Q: What are the target and the starting design, and how do they sit together?

A: The target is a chemoreceptor zinc-binding domain-containing protein from a Rhodospirillaceae bacterium, and the design is a 90-residue minibinder resting against its helices. All structures and binding effects here are computed rather than measured.

Q: Here is the target sequence: MVMKFHELVKAHFAWRNNLLNEIKNGVTEQMILDTHKDDLCAIGHWFHGEGQNLFAGVAEFEAAKIAHAQFHQSVALSLSEDAALAGDEQFDVMLKAFRSLNDKIGHMD

And the starting binder: SALRRIERLRKSLAALDPSDPDHEDNVFELMIDAYFVVSSLKRVTPEVKQAFRAHMKEVRAALPDPESRETADSVFAGAERIFARLEARQ

Here is the predicted structure of the unmutated complex.
Amino acid sequence: MVMKFHELVKAHFAWRNNLLNEIKNGVTEQMILDTHKDDLCAIGHWFHGEGQNLFAGVAEFEAAKIAHAQFHQSVALSLSEDAALAGDEQFDVMLKAFRSLNDKIGHMD
Amino acid sequence: SALRRIERLRKSLAALDPSDPDHEDNVFELMIDAYFVVSSLKRVTPEVKQAFRAHMKEVRAALPDPESRETADSVFAGAERIFARLEARQ
């Protein structure tokens, strides 16, 4: 199953929006641990499962997988430091990597 | 300039064909390009804010799916946080 660009975008804006709502009641250790994991969200399942089967070794796939993991790590660090969610730079890097992957997939048919 | 880039995106959005099977991807590309213009700003002006907000209203109107419109609202909120951060530094 190949996710379209708009689905990748929807998933991570929804994920971030849900996290913002959750932190209104305080940041917990479990929240930080879960946020750090790059394999709990729908996109993470794809990167570690079906996406890996289809695109392992494709430079754009590997870059997007790394950027996604780095985004999760960055947000988890921000939560552990009781900082506002200011992972915009890593978020932007991840979205650009998703676009590059989507463009590559489109040219591969 | 940021203003010119956003205005080009607004023109591109207006030119999209809603019957295109890739319409939602096309709208999302123009939305995210505008978000990247905003996220790379070092300074923000009222004109850039106004153009971005107008673009996002047009993006939202172009999206038929409620979930896609919710995503546009989240993008808009993210950009507004960037504007506030830049204005605090200026």
């Amino acid at each position: 199953m190949v996710m379209k660009f708009h689905e990748l975008v929807k998933a991570h804006f929804a994920w971030r929006n849900n996290l913002l709502n959750e932190i209104k009641n305080g940041v917990t250790e479990q929240m930080i641990l879960d946020t750090h994991k790059d394999d709990l969200c729908a996109i993470g399942h794809w990167f570690h499962g079906e996406g890996q089967n289809l695109f392992a070794g494709v430079a754009e796939f590997e870059a997007a997988k790394i950027a996604h993991a780095q985004f999760h790590q960055s947000v988890a660090l921000s939560l552990s430091e009781d900082a506002a969610l200011a992972g915009d730079e890593q978020f932007d890097v991840m979205l650009k990597a998703f676009r590059s992957l989507n463009d590559k997939i489109g040219h591969m048919d | 300039s940021a203003l010119r880039r956003i205005e080009r995106l607004r023109k591109s959005l207006a030119a999209l064909d809603p019957s295109d099977p890739d319409h939602e991807d096309n709208v999302f590309e123009l939305m995210i390009d505008a978000y990247f213009v905003v996220s790379s700003l070092k300074r923000v002006t009222p004109e850039v804010k106004q153009a971005f907000r107008a673009h996002m209203k047009e993006v939202r109107a172009a999206l038929p799916d409620p979930e896609s419109r919710e995503t546009a609202d989240s993008v808009f909120a993210g950009a507004e946080r960037i504007f506030a951060r830049l204005e605090a530094r200026q």

Which residues meet?

A: On binder helix 2, D25 hydrogen-bonds to target H6, while F28 and I32 cover a patch around target F5, H6 and V9. Binder E29 and D33 pair with target R99, and binder E24 and loop residue D65 with target K10. Helix 4 lies against target F13. This design is the first baseline.

Q: Claim: E to V at position 24, F to Q at 28 and Y to R at 35 make a better binder. Agree or disagree?

A: Disagree; the mutant is predicted to bind worse. V24 loses the salt bridge to target K10, and Q28 reaches target H6 but no longer V9 or K10. Those losses probably outweigh R35's new bridge to target D92.

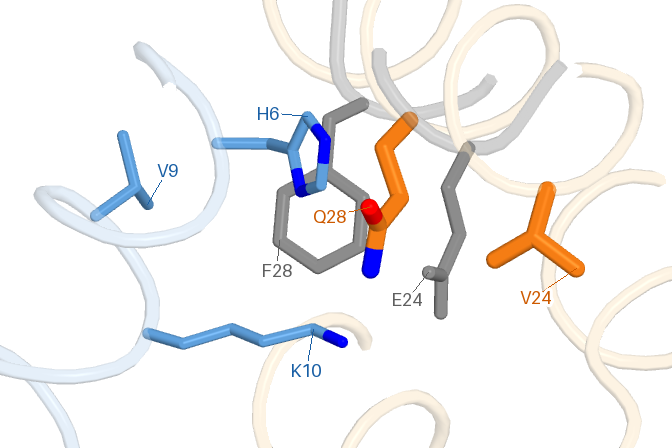
F to Q at 28 and E to V at 24, with old side chains gray, new ones orange, and target H6, V9 and K10 blue. Only one of the repeated predictions is pictured each time, with dashes for its possible hydrogen bonds; the text counts only contacts that most of the models share.

Q: What do just F to Q at 28 and Y to R at 35 do to affinity?

A: They sharply reduce predicted affinity, even with E24 retained. No reliable bound arrangement emerges, so contacts cannot explain the drop.

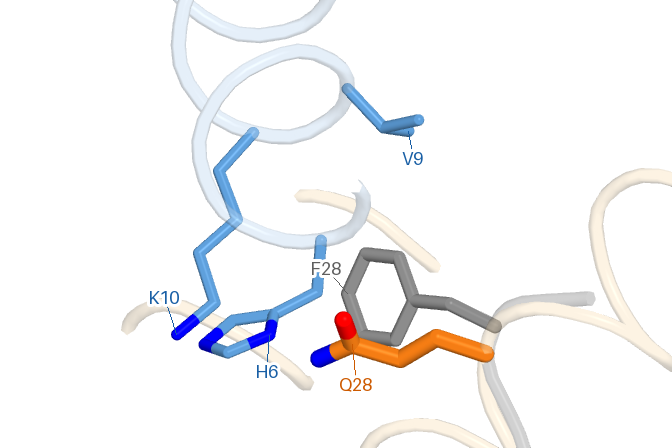
F to Q at 28, overlaid on the earlier pose, with target H6, V9 and K10.

Q: Should I expect S to K at position 39 to leave binding intact, or change it?

A: Expect a change for the better. On helix 2, serine's hydrogen bond to target D92 becomes a salt bridge, suggesting that positive charge suits this acidic spot. K39 joins the baseline.

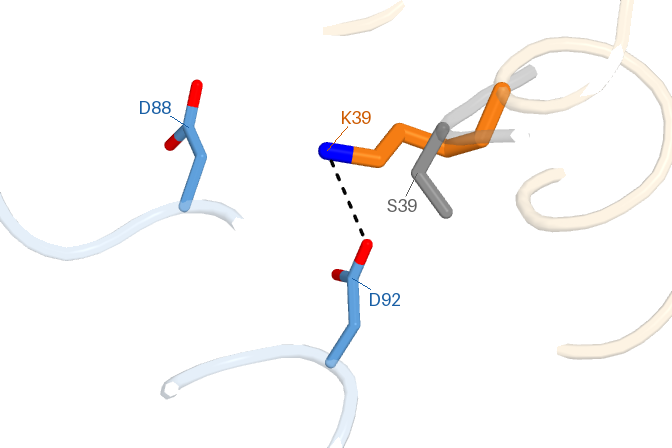
S to K at 39, with target D88 and D92.

Q: Where does I to F at position 32 land relative to the baseline?

A: Below it, in the predictions. Isoleucine touches target F5, while the ring also reaches V9, F13 and L95. The added contacts don't explain the decline.

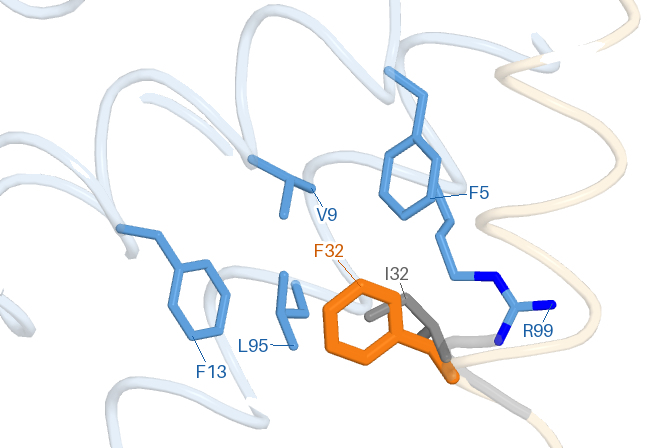
I to F at 32, with target F5, V9, F13, L95 and R99.

Q: Claim: E to Y at position 29, Y to R at 35 and E to A at 67 improve binding. Agreed?

A: Agreed, predicted binding improves, and all three substitutions enter the baseline. Y29 gives up a salt bridge to target R99 but still lies against it, and hydrogen-bonds to target N102 and D103, removing a negative charge near the latter. R35 bridges to target D88 and D92, though it nears the positive R16. A67 largely lets go of target K10. No single substitution can take the credit.

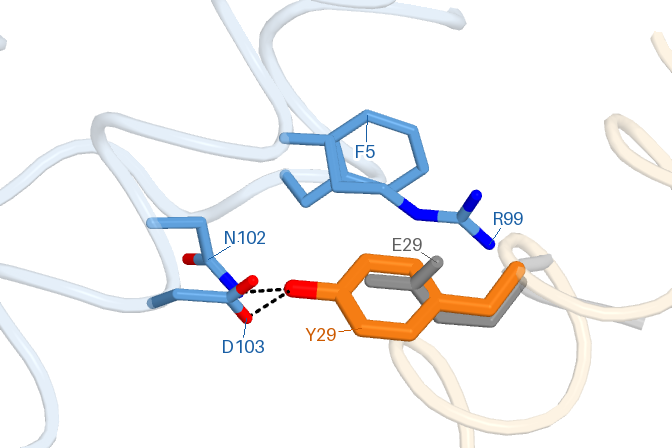
E to Y at 29, with target F5, R99, N102 and D103.

Q: What does D to T at position 33 do to affinity?

A: It lowers computed affinity. The salt bridge to target R99 becomes a hydrogen bond, and binder D25 and Y29 lose their bonds to target N102. The negative charge seems to matter here.

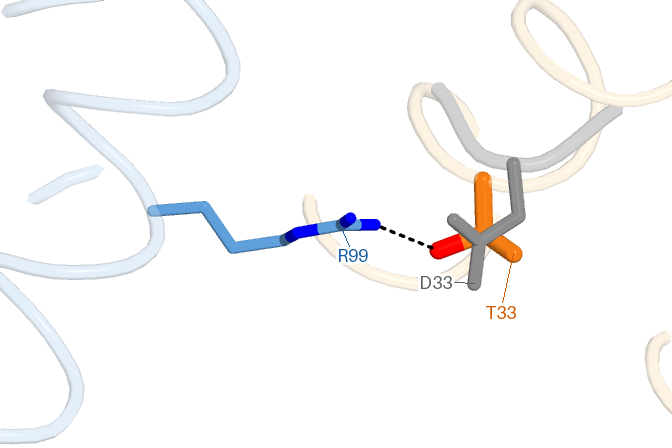
D to T at 33, with target R99.

Q: Should binding stay intact with D to E at position 25, F to L at 36 and K to I at 39?

A: No, it is predicted to get far worse. I39 cannot form lysine's salt bridges to target D88 and D92. E25 still bonds to the target backbone but misses N102, and L36 touches target K96 but no longer D92. Binder Y29 also loses its hydrogen bonds, so the blame may be shared.

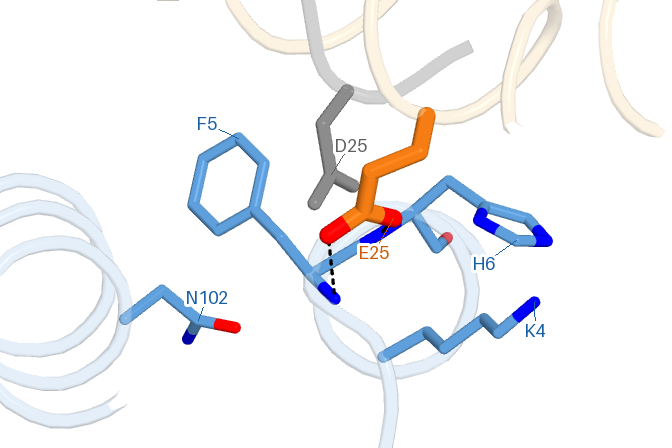
D to E at 25, with target K4, F5, H6 and N102.

Q: Where does F to A at position 36 land?

A: On par in modelled binding, so the baseline keeps F36. Alanine gives up the ring's contacts with target D92 and K96, which apparently contribute little.

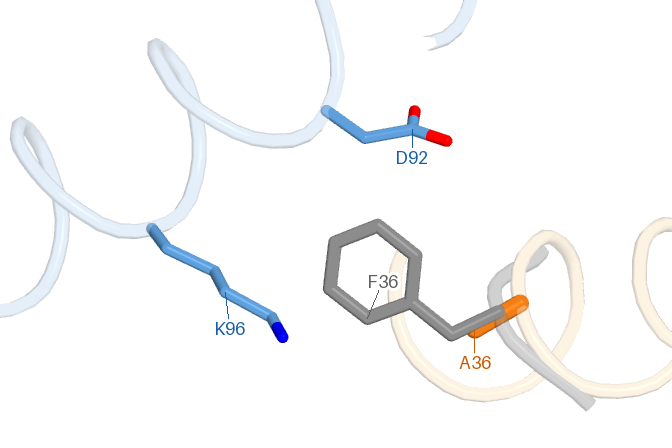
F to A at 36, with target D92 and K96.

Q: Claim: F to N at position 28 with D to Q at 65 beats the baseline. Agree or disagree?

A: Disagree; predicted binding is far weaker. Small, polar N28 no longer reaches target V9 or K10. Q65 offers target K10 a hydrogen bond instead of a salt bridge, and binder E24's bridge to it goes too. Both packing and charge pairing appear to suffer.

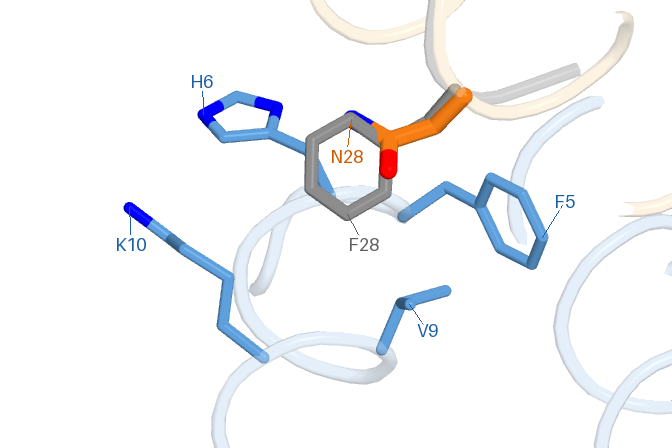
F to N at 28, with target F5, H6, V9 and K10.

Q: What do F to L at position 28 and F to Y at 36 do to affinity?

A: They greatly reduce it in the predictions. Y36 keeps the same partners, but L28 touches only target H6, where the ring spans F5, H6, V9 and K10. Hydrophobicity alone is probably insufficient at 28, although this mutant doesn't isolate that substitution.

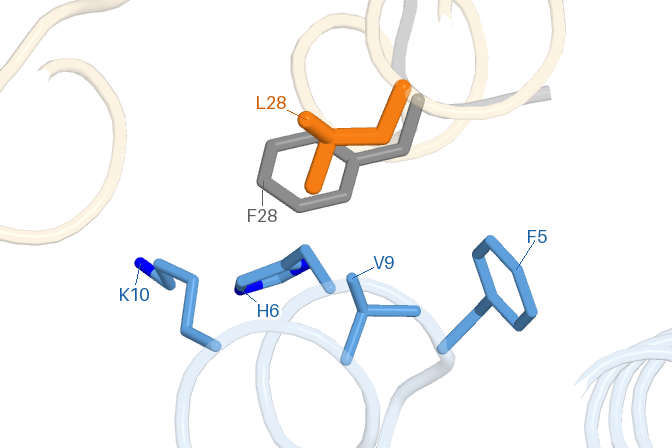
F to L at 28, with target F5, H6, V9 and K10.

Q: Should I expect a change from F to L at position 36, K to E at 39 and A to M at 67?

A: Expect a large one, for the worse. E39 loses the bridges to target D88 and D92 and puts negative charge beside D92. That is the likeliest cause, since position 36 tolerates losing its ring and M67 adds contact with target K10.

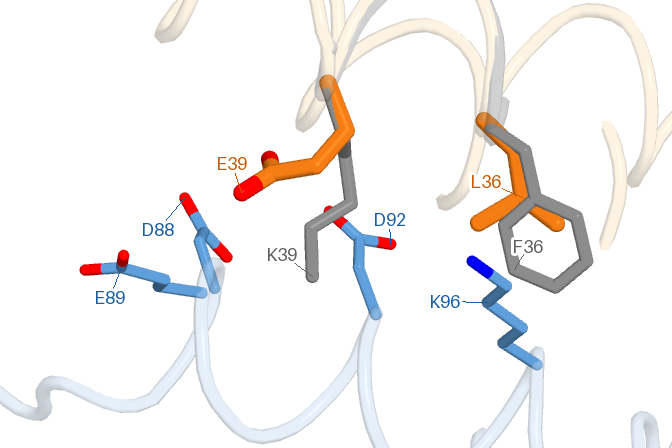
K to E at 39 and F to L at 36, the old binder overlaid on the new pose, with target D88, E89, D92 and K96.

Q: Where does D to Y at position 25 land?

A: Far below the baseline in computed binding. Aspartate hydrogen-bonds to the backbone of target F5 and H6 at the start of a helix, a classic place for a carboxylate, and also to the H6 side chain and N102. Tyrosine loses those bonds, and a new one to target D103 apparently cannot compensate.

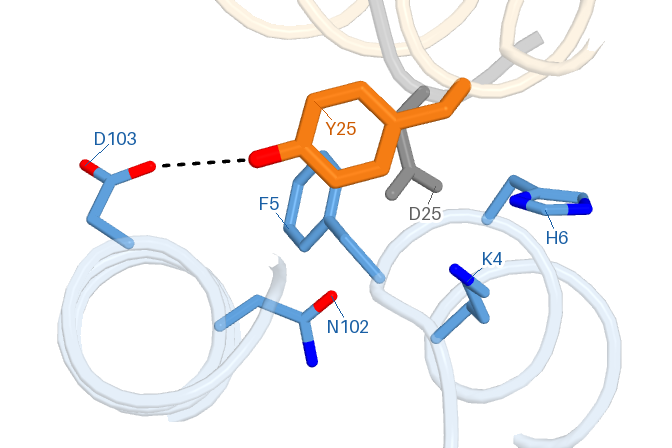
D to Y at 25, with target K4, F5, H6, N102 and D103.

Q: Claim: D to P at position 25 makes a better binder. Agreed?

A: No, it is predicted to bind worse. Proline merely rests against target H6, again suggesting that aspartate's hydrogen bonds matter.

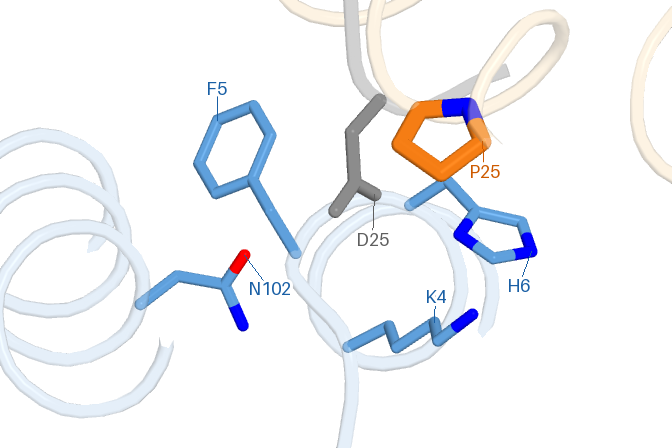
D to P at 25, with target K4, F5, H6 and N102.

Q: What does T to I at position 71 do to affinity?

A: It reduces predicted affinity. On helix 4, isoleucine adds target V9 and K10 to the existing F13 contact, but binder V75 leaves target F13 and binder S74 loses a hydrogen bond to target N17. The extra bulk may shift how the helix sits.

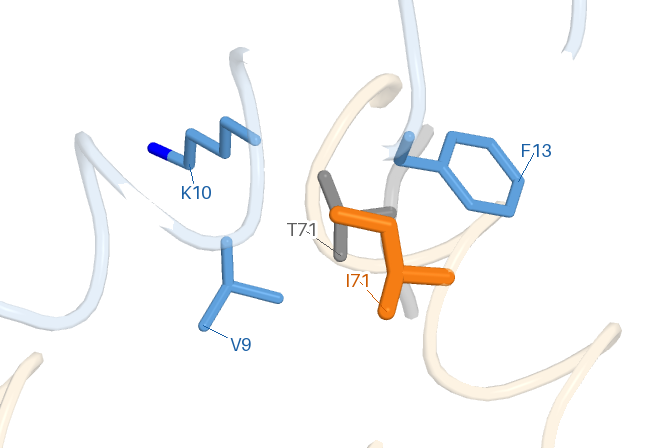
T to I at 71, with target V9, K10 and F13.

Q: Should E to R at position 24, F to D at 28 and D to S at 65 leave binding intact?

A: No, modelled binding is far worse, and the binder's placement is too uncertain to read contacts. Removing the ring along with both acidic partners of target K10 is a plausible cause.

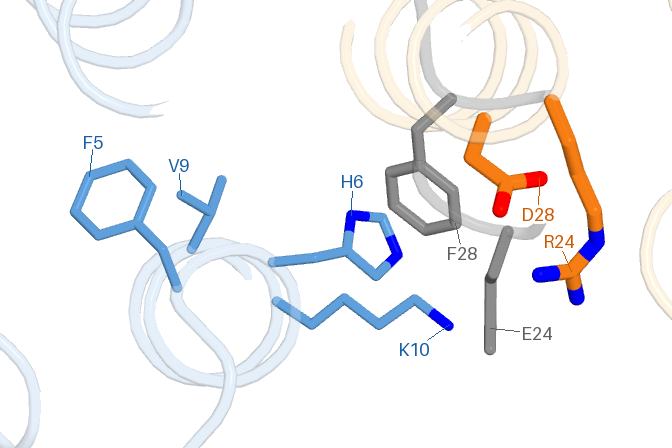
F to D at 28 and E to R at 24, with target F5, H6, V9 and K10.

Q: Where does S to A at position 12 land?

A: About level in the predictions, so the baseline stands. This helix 1 position makes no lasting contact with the target with either side chain.

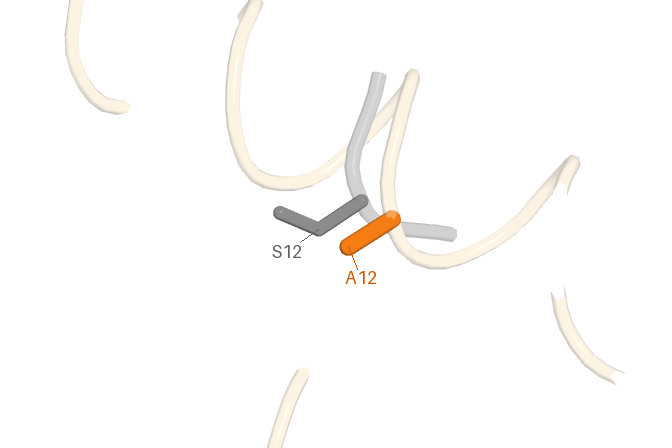
S to A at 12, with no target residue near enough to draw.

Q: Claim: I to F at position 32 together with T to I at 71 beats the baseline. Agree or disagree?

A: Agree; it is predicted to bind better, and both are carried forward. F32 trades target F5 for V9 while keeping L95, and I71 covers target V9, K10 and F13. Binder K39 also gains a bridge to target E89. Each substitution is unfavorable alone, though F32's solo result comes from an earlier baseline. Since both reach target V9, they may fit that patch better as a pair.

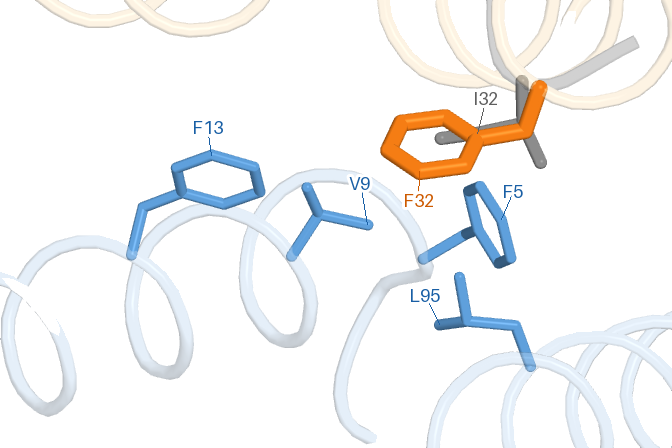
I to F at 32, with target F5, V9, F13 and L95.

Q: What does F to Y at position 28 do to affinity?

A: It leaves predicted affinity about the same, and F28 stays. Either ring covers target F5, H6 and V9, so the hydroxyl seems tolerated without adding anything.

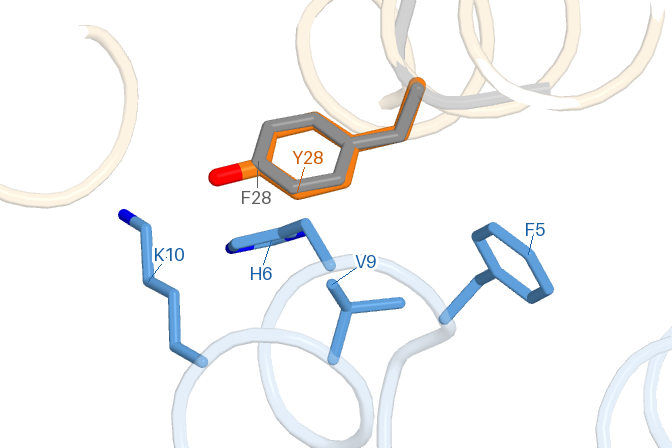
F to Y at 28, with target F5, H6, V9 and K10.

Q: Which design is best overall?

A: The one carrying Y29, F32, R35, K39, A67 and I71. It is predicted to bind far better than the start, with a confidently modelled interface.

Its sequence is: SALRRIERLRKSLAALDPSDPDHEDNVFYLMFDARFVVKSLKRVTPEVKQAFRAHMKEVRAALPDPASREIADSVFAGAERIFARLEARQ

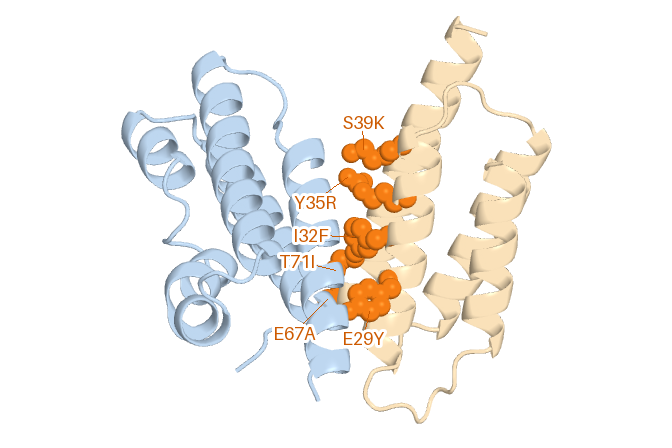
The final complex, with the target pale blue, the binder pale orange and substituted side chains as orange spheres.

Q: What does this target want from a binder?

A: The predictions favor an aromatic ring at binder position 28, over target F5, H6 and V9, and aspartate at 25, bonding to the start of that target helix. They favor F32 and I71 together around target V9, and the best design also sets Y29 against target F5 and R99.

Around that core, they favor complementary charges: lysine at 39, and possibly arginine at 35, facing the acidic patch at target D92; aspartate at 33 for target R99; and probably acids at 24 and 65 for target K10. Binder positions 12 and 36 tolerate alanine.

The predictions argue against nonaromatic residues at 28 and against removing or reversing the charge at 39, though much of that evidence comes from combined substitutions. They also argue against adding bulk merely to gain contacts, since a larger side chain seems to help only when its neighbors suit it.